User: How can a small helical binder cover a surface that mixes oily side chains with acidic groups and exposed backbone? The target is a PIN domain-containing protein from Thiothrix.

Target: MRNVLLDANLLIGVFDTHDSKAETYFERLLAEEANLAITPLIRYEVLCGIKWHKQDDYQFINEQLATFGLFQITSEVAELAENLFRFSQYKNIKIPDKKKYKFDIFHFAAAKYYALEIETFDGDFEQLERLYADYRQEVTA

Starting minibinder: MKMTAAEMIAEAFRRASRRQALLLKFLAELREFLKSSGGPGNPEDYPEYRRFRRKFLRELRELDR

Modelled complex:
Amino acid sequence: MRNVLLDANLLIGVFDTHDSKAETYFERLLAEEANLAITPLIRYEVLCGIKWHKQDDYQFINEQLATFGLFQITSEVAELAENLFRFSQYKNIKIPDKKKYKFDIFHFAAAKYYALEIETFDGDFEQLERLYADYRQEVTA
Amino acid sequence: MKMTAAEMIAEAFRRASRRQALLLKFLAELREFLKSSGGPGNPEDYPEYRRFRRKFLRELRELDR
Repeated sequence: MRNVLLDANLLIGVFDTHDSKAETYFERLLAEEANLAITPLIRYEVLCGIKWHKQDDYQFINEQLATFGLFQITSEVAELAENLFRFSQYKNIKIPDKKKYKFDIFHFAAAKYYALEIETFDGDFEQLERLYADYRQEVTA
Repeated sequence: MKMTAAEMIAEAFRRASRRQALLLKFLAELREFLKSSGGPGNPEDYPEYRRFRRKFLRELRELDR
């Protein structure tokens, strides 16, 4: 059984924009009976773009998101995210978009803290996996 | 004592599993409807979409009782 942290762009594609590629991808995850997770930060990313007067759509998408496991951004998750970012700077890793990277680190930290798999629709967490392996070596040695 | 990460994971997903099955059912029914309607399209363009939404929400609330 896979425990998967969902990508906000995937969920936007499924619930808001009705993108057929996103829908096919997501239905595959559901058919595999994967355990699907979000965090409040992912929820924020999905819901914050819904126009103020579209209350029915907000409520409907919110109810759909409520079908997933909700994993809190705890102080422990934040500390891991902080340490991974600080460690990335120590390692002189090039970061073209620091805002996106800080969000990605938070999602990555939550995934590692809760032992969730990150399934990306359009992203790549391979660099963060390598950073994390080096980080673990540094702090557990 | 507070829950371990493993216990938090198990509890979070125990609640979600039946809801995910309803979500899969909803998406499958909607996809089949859109296919039978002759092509790609935004489900918001079809009045039947609101009926699919209401059915899903009703079934979800029945699970919560």

Reply: It must bury the oily patches without stranding polar groups. Initially, its first helix lays F13 against target L36, A37 and F71, and L23 against target F15, F26 and F68, while its second covers target F60. All structures and outcomes here are computed predictions, not assay results.

User: Trial 1 changes L to K at position 24, E to Q at 44 and Y to R at 49. What happens?

Reply: This is expected to be a weaker binder. Originally L24 meets target L30, loop residue E44 lies near target D57, and Y49 grazes target H18 and F60. The variant cannot be placed reliably, so contacts offer no explanation. The starting design remains the current lead.

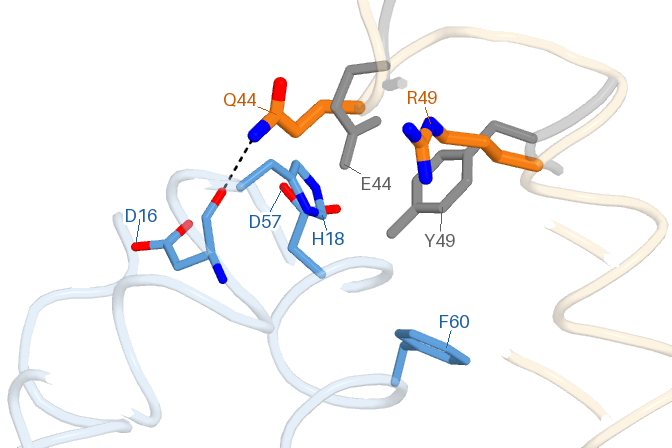
E to Q at position 44 and Y to R at 49, with old side chains gray, new ones orange, and target H18, D57 and F60 blue. Each close-up shows one of several predicted models, with close polar atoms joined by dashes; the text goes by what most predictions agree on, which may be fewer bonds.

User: Trial 2 is L to K at position 24 alone?

Reply: It is expected to enhance affinity and is kept. This first-helix lysine still rests against target L30 and adds a hydrogen bond to its backbone, a plausible source of the gain. That implicates the other substitutions in trial 1.

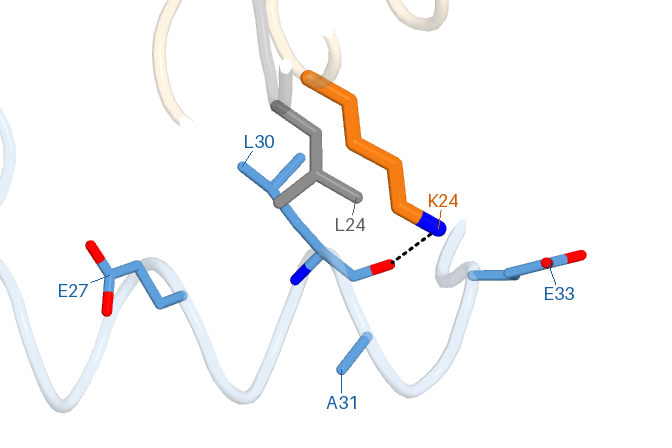
L to K at position 24, beside target E27 and L30.

User: What about trial 3, I to L at position 9?

Reply: Predicted affinity is about unchanged. In the first helix, leucine keeps isoleucine's contact with target F71 but loses target Y114. Isoleucine stays.

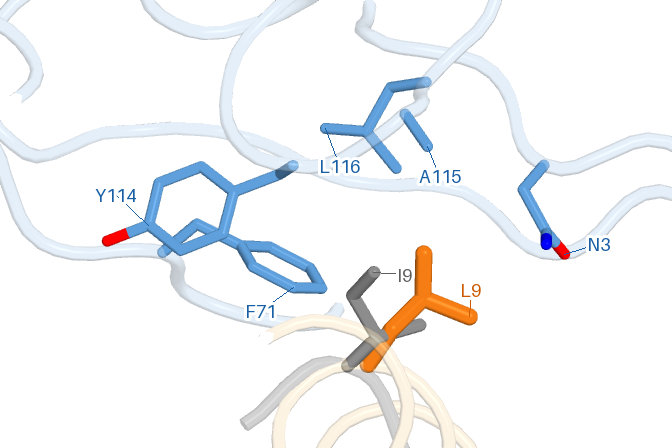
I to L at position 9, beside target F71 and Y114.

User: Trial 4 pairs L to V at position 30 with R to K at 31.

Reply: The pair is predicted to stabilize the complex and carries forward. On the first helix, K31 preserves the salt bridge to target E27 and also nestles against it. Position 30 has no persistent target contact either way. Neither substitution can be credited separately.

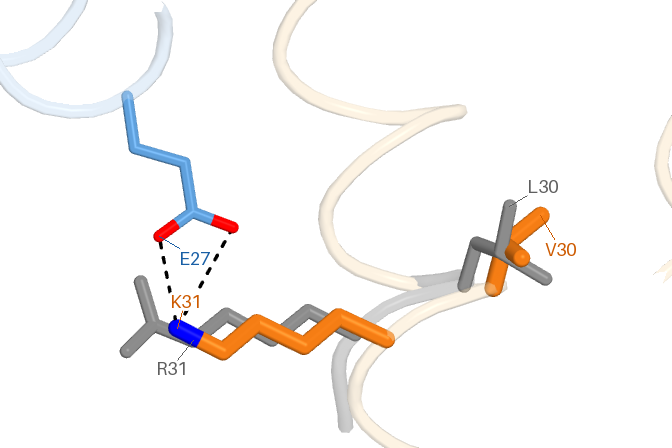
L to V at position 30 and R to K at 31, with target E27.

User: And trial 5, E to V at position 44, Y to A at 49 and R to F at 53?

Reply: By the model, binding is far less likely, so these are dropped. They remove E44's hydrogen bond to target H18 and R53's salt bridge to target D56, and shrink Y49. No dependable arrangement emerges to show new contacts.

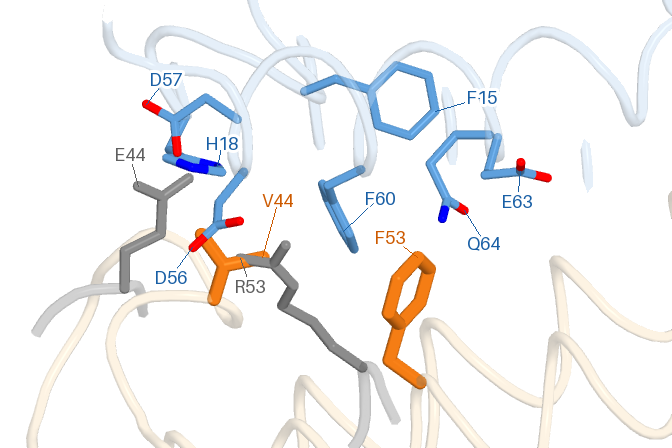
E to V at position 44 and R to F at 53, with target H18, D56 and F60.

User: Trial 6 changes L to I at position 57 and L to E at 60.

Reply: These second-helix substitutions are expected to reduce affinity and are discarded. Position 57 still touches target F60 and E63. Binder L60 only grazes the surface, whereas E60 brings negative charge near target E63, suggesting repulsion.

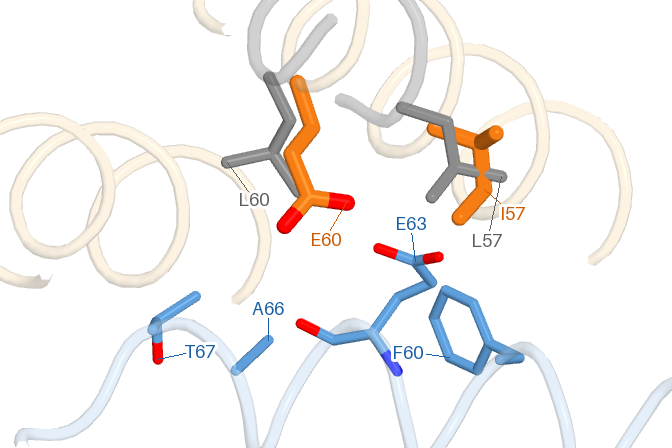
L to I at position 57 and L to E at 60, with target F60 and E63.

User: What of trial 7, S to R at position 17, R to K at 19 and R to E at 50?

Reply: This is expected to be a stronger binder and becomes the current lead. Where serine has no lasting contact, first-helix R17 forms a salt bridge with target E33 and hydrogen bonds to its backbone and to target N35. Position 19 still meets target T67, and 50 remains unengaged. R17 may explain the gain, but is not tested alone.

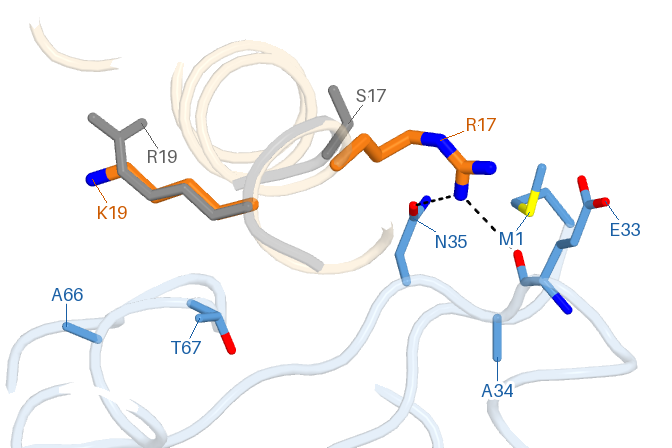
S to R at position 17 and R to K at 19, with target E33, N35 and T67.

User: Trial 8 changes R to Q at position 17 and R to D at 53.

Reply: A much weaker binder is expected, so neither is kept. Q17 loses arginine's links to target E33 and N35. D53 still touches target F60 but places an acid near target D56. Both could contribute.

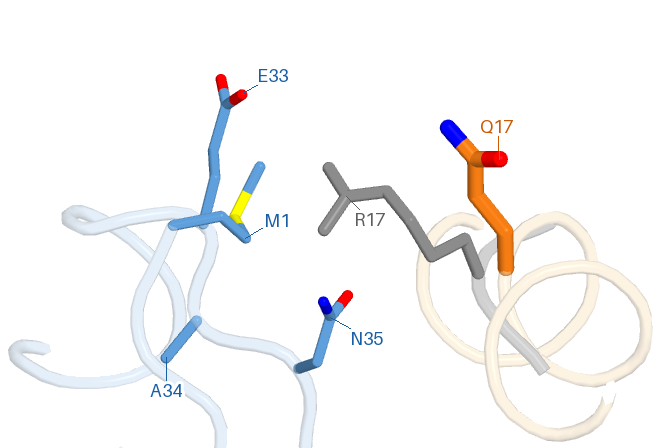
R to Q at position 17, beside target E33 and N35.

User: And trial 9, F to I at position 26, E to R at 44 and R to E at 53?

Reply: Together they are predicted to destabilize the complex greatly, and the current lead stands. R44 gains salt bridges to target D16 and D57, but position 26 loses target F60, which position 53 still touches. The missing ring or the new acid may outweigh those bridges.

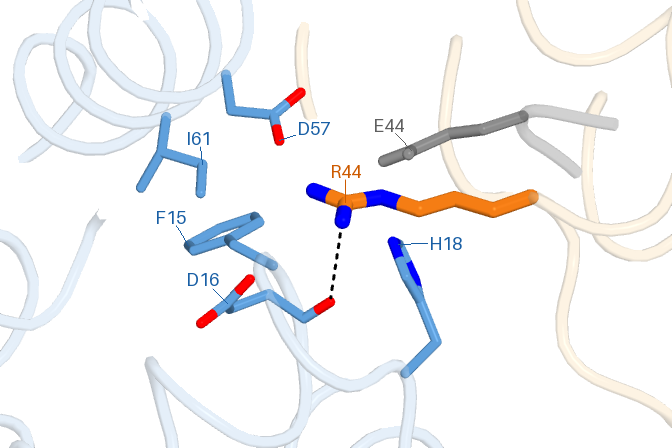
E to R at position 44, beside target D16, H18 and D57.

User: Trial 10 is F to Y at position 13?

Reply: It is expected to reduce affinity sharply and is rejected. Phenylalanine contacts target N3, N35, L36, A37, F71 and L116; tyrosine retains only N35. The pocket probably cannot accommodate the added hydroxyl.

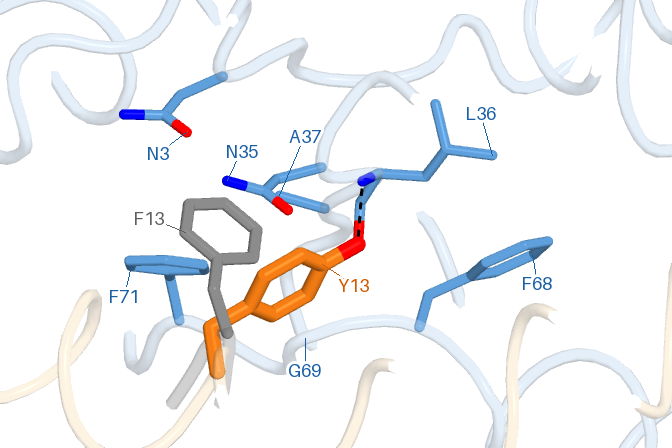
F to Y at position 13, with target N35, A37 and F71.

User: What about trial 11, R to I at position 53?

Reply: The model makes binding less likely, so arginine stays. Both side chains reach target F60 from the second helix, suggesting that packing is not enough. A preference for positive charge near target D56 and D57 would also fit trials 5, 8 and 9, although R53 has no steady salt bridge in the current lead.

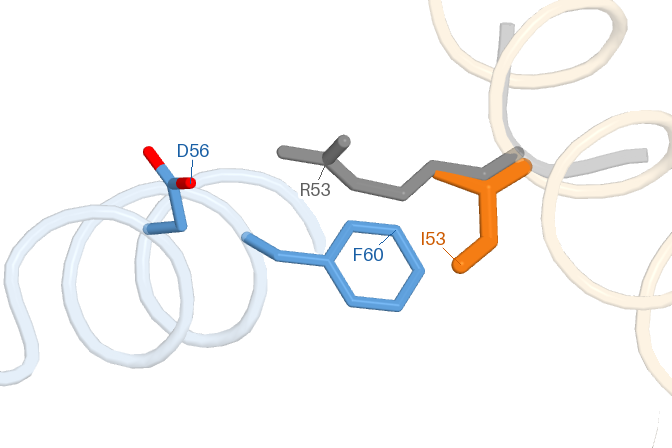
R to I at position 53, beside target D56 and F60.

User: Trial 12 changes A to N at position 12.

Reply: Expected affinity stays about level, and alanine is retained. This first-helix asparagine keeps target F71, reaches target G69 and hydrogen bonds to the backbone of target L70. Meanwhile binder R17 loses bonds to target E33 and N35, perhaps cancelling the benefit.

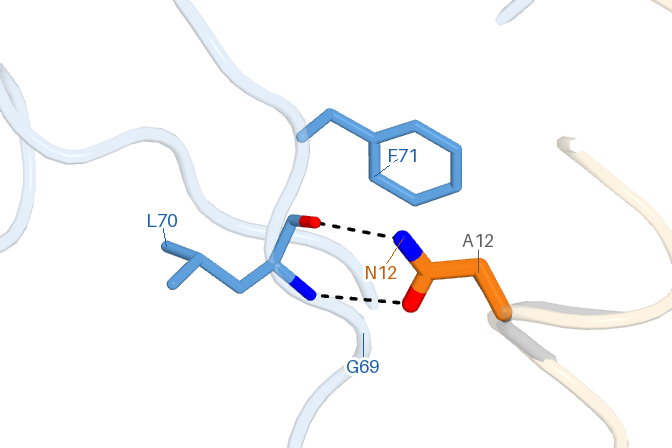
A to N at position 12, beside target G69, L70 and F71.

User: And trial 13, F to W at position 13?

Reply: It is predicted to destabilize the complex, less severely than tyrosine, and is dropped. Tryptophan preserves most pocket contacts but loses target L116. Its larger ring may fit less snugly.

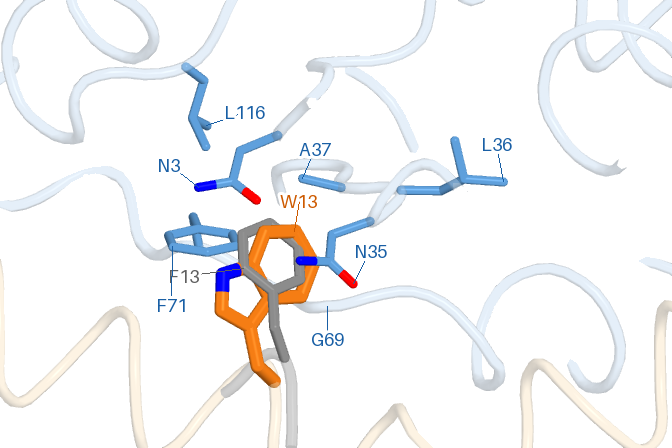
F to W at position 13, with target N35, F71 and L116.

User: Trial 14 pairs K to R at position 19 with L to R at 57.

Reply: By the model, binding is about as likely as before, so neither carries forward. Position 19 still touches target T67, and R57 adds salt bridges to target D56 and E63. Binder F56 and L60 lose target T67, possibly offsetting them.

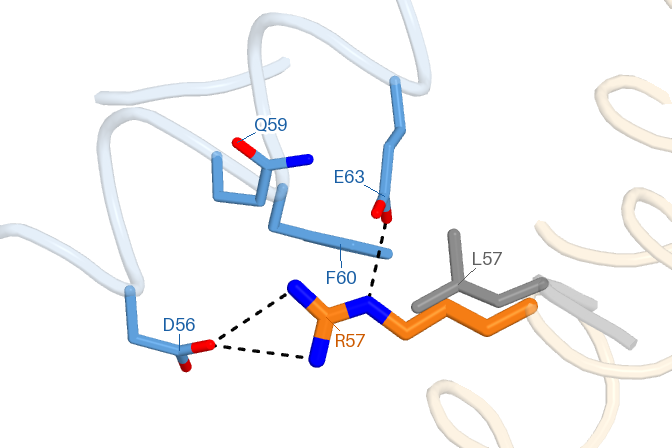
L to R at position 57, beside target D56, F60 and E63.

User: Trial 15 is I to Q at position 9?

Reply: It is expected to enhance affinity and joins the current lead. Glutamine still lies against target F71, while hydrogen bonding to target N3 and the backbone of target Y114 and A115. Neither isoleucine's nor leucine's side chain can do that, which likely explains the difference. Binder K2 also gains a salt bridge to target E76.

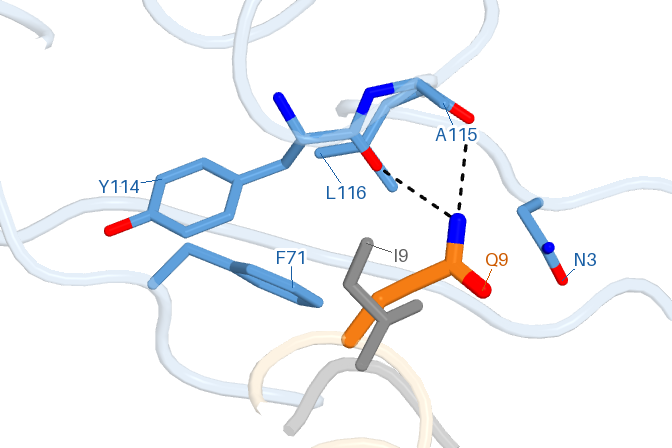
I to Q at position 9, with target N3, F71, Y114 and A115.

User: What of trial 16, Q to M at position 9, A to I at 16 and L to K at 23?

Reply: This is expected to be a far weaker binder and is set aside, with no trustworthy placement. Methionine forfeits Q9's hydrogen bonds, isoleucine may crowd target F68, and lysine would bring charge among target F15, F26 and F68. Their effects cannot be separated.

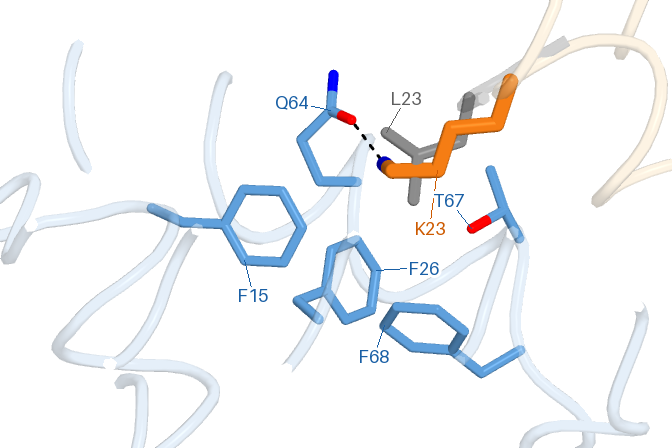
L to K at position 23, with target F15, F26 and F68.

User: Which design comes out best?

Reply: The one from trial 15, expected to be a much stronger binder than the start. It carries Q9, R17, K19, K24, V30, K31 and E50.

Its sequence: MKMTAAEMQAEAFRRARRKQALLKKFLAEVKEFLKSSGGPGNPEDYPEYERFRRKFLRELRELDR

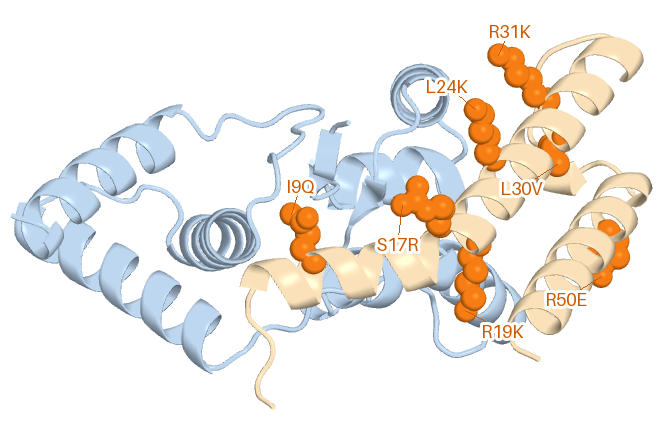
The whole complex, with the target pale blue, the binder pale orange and substituted side chains as orange spheres.

User: So what does this target want from a binder?

Reply: The predictions favor a hydrophobic center: binder F13 in the pocket by target A37 and F71, L23 against the target's aromatic cluster, and binder F26, F56 and L57 around target F60. At the edges they favor long polar side chains, with Q9 and K24 bonding to target backbone, K31 pairing with target E27, and R53 near the target's acids. R17 is less certain, since its contacts do not persist in the best design.

They argue against tyrosine or tryptophan at binder position 13 and against losing arginine at 53. More tentatively, from combined substitutions, they disfavor an acid at 60, a charge at 23 and removing the ring at 26.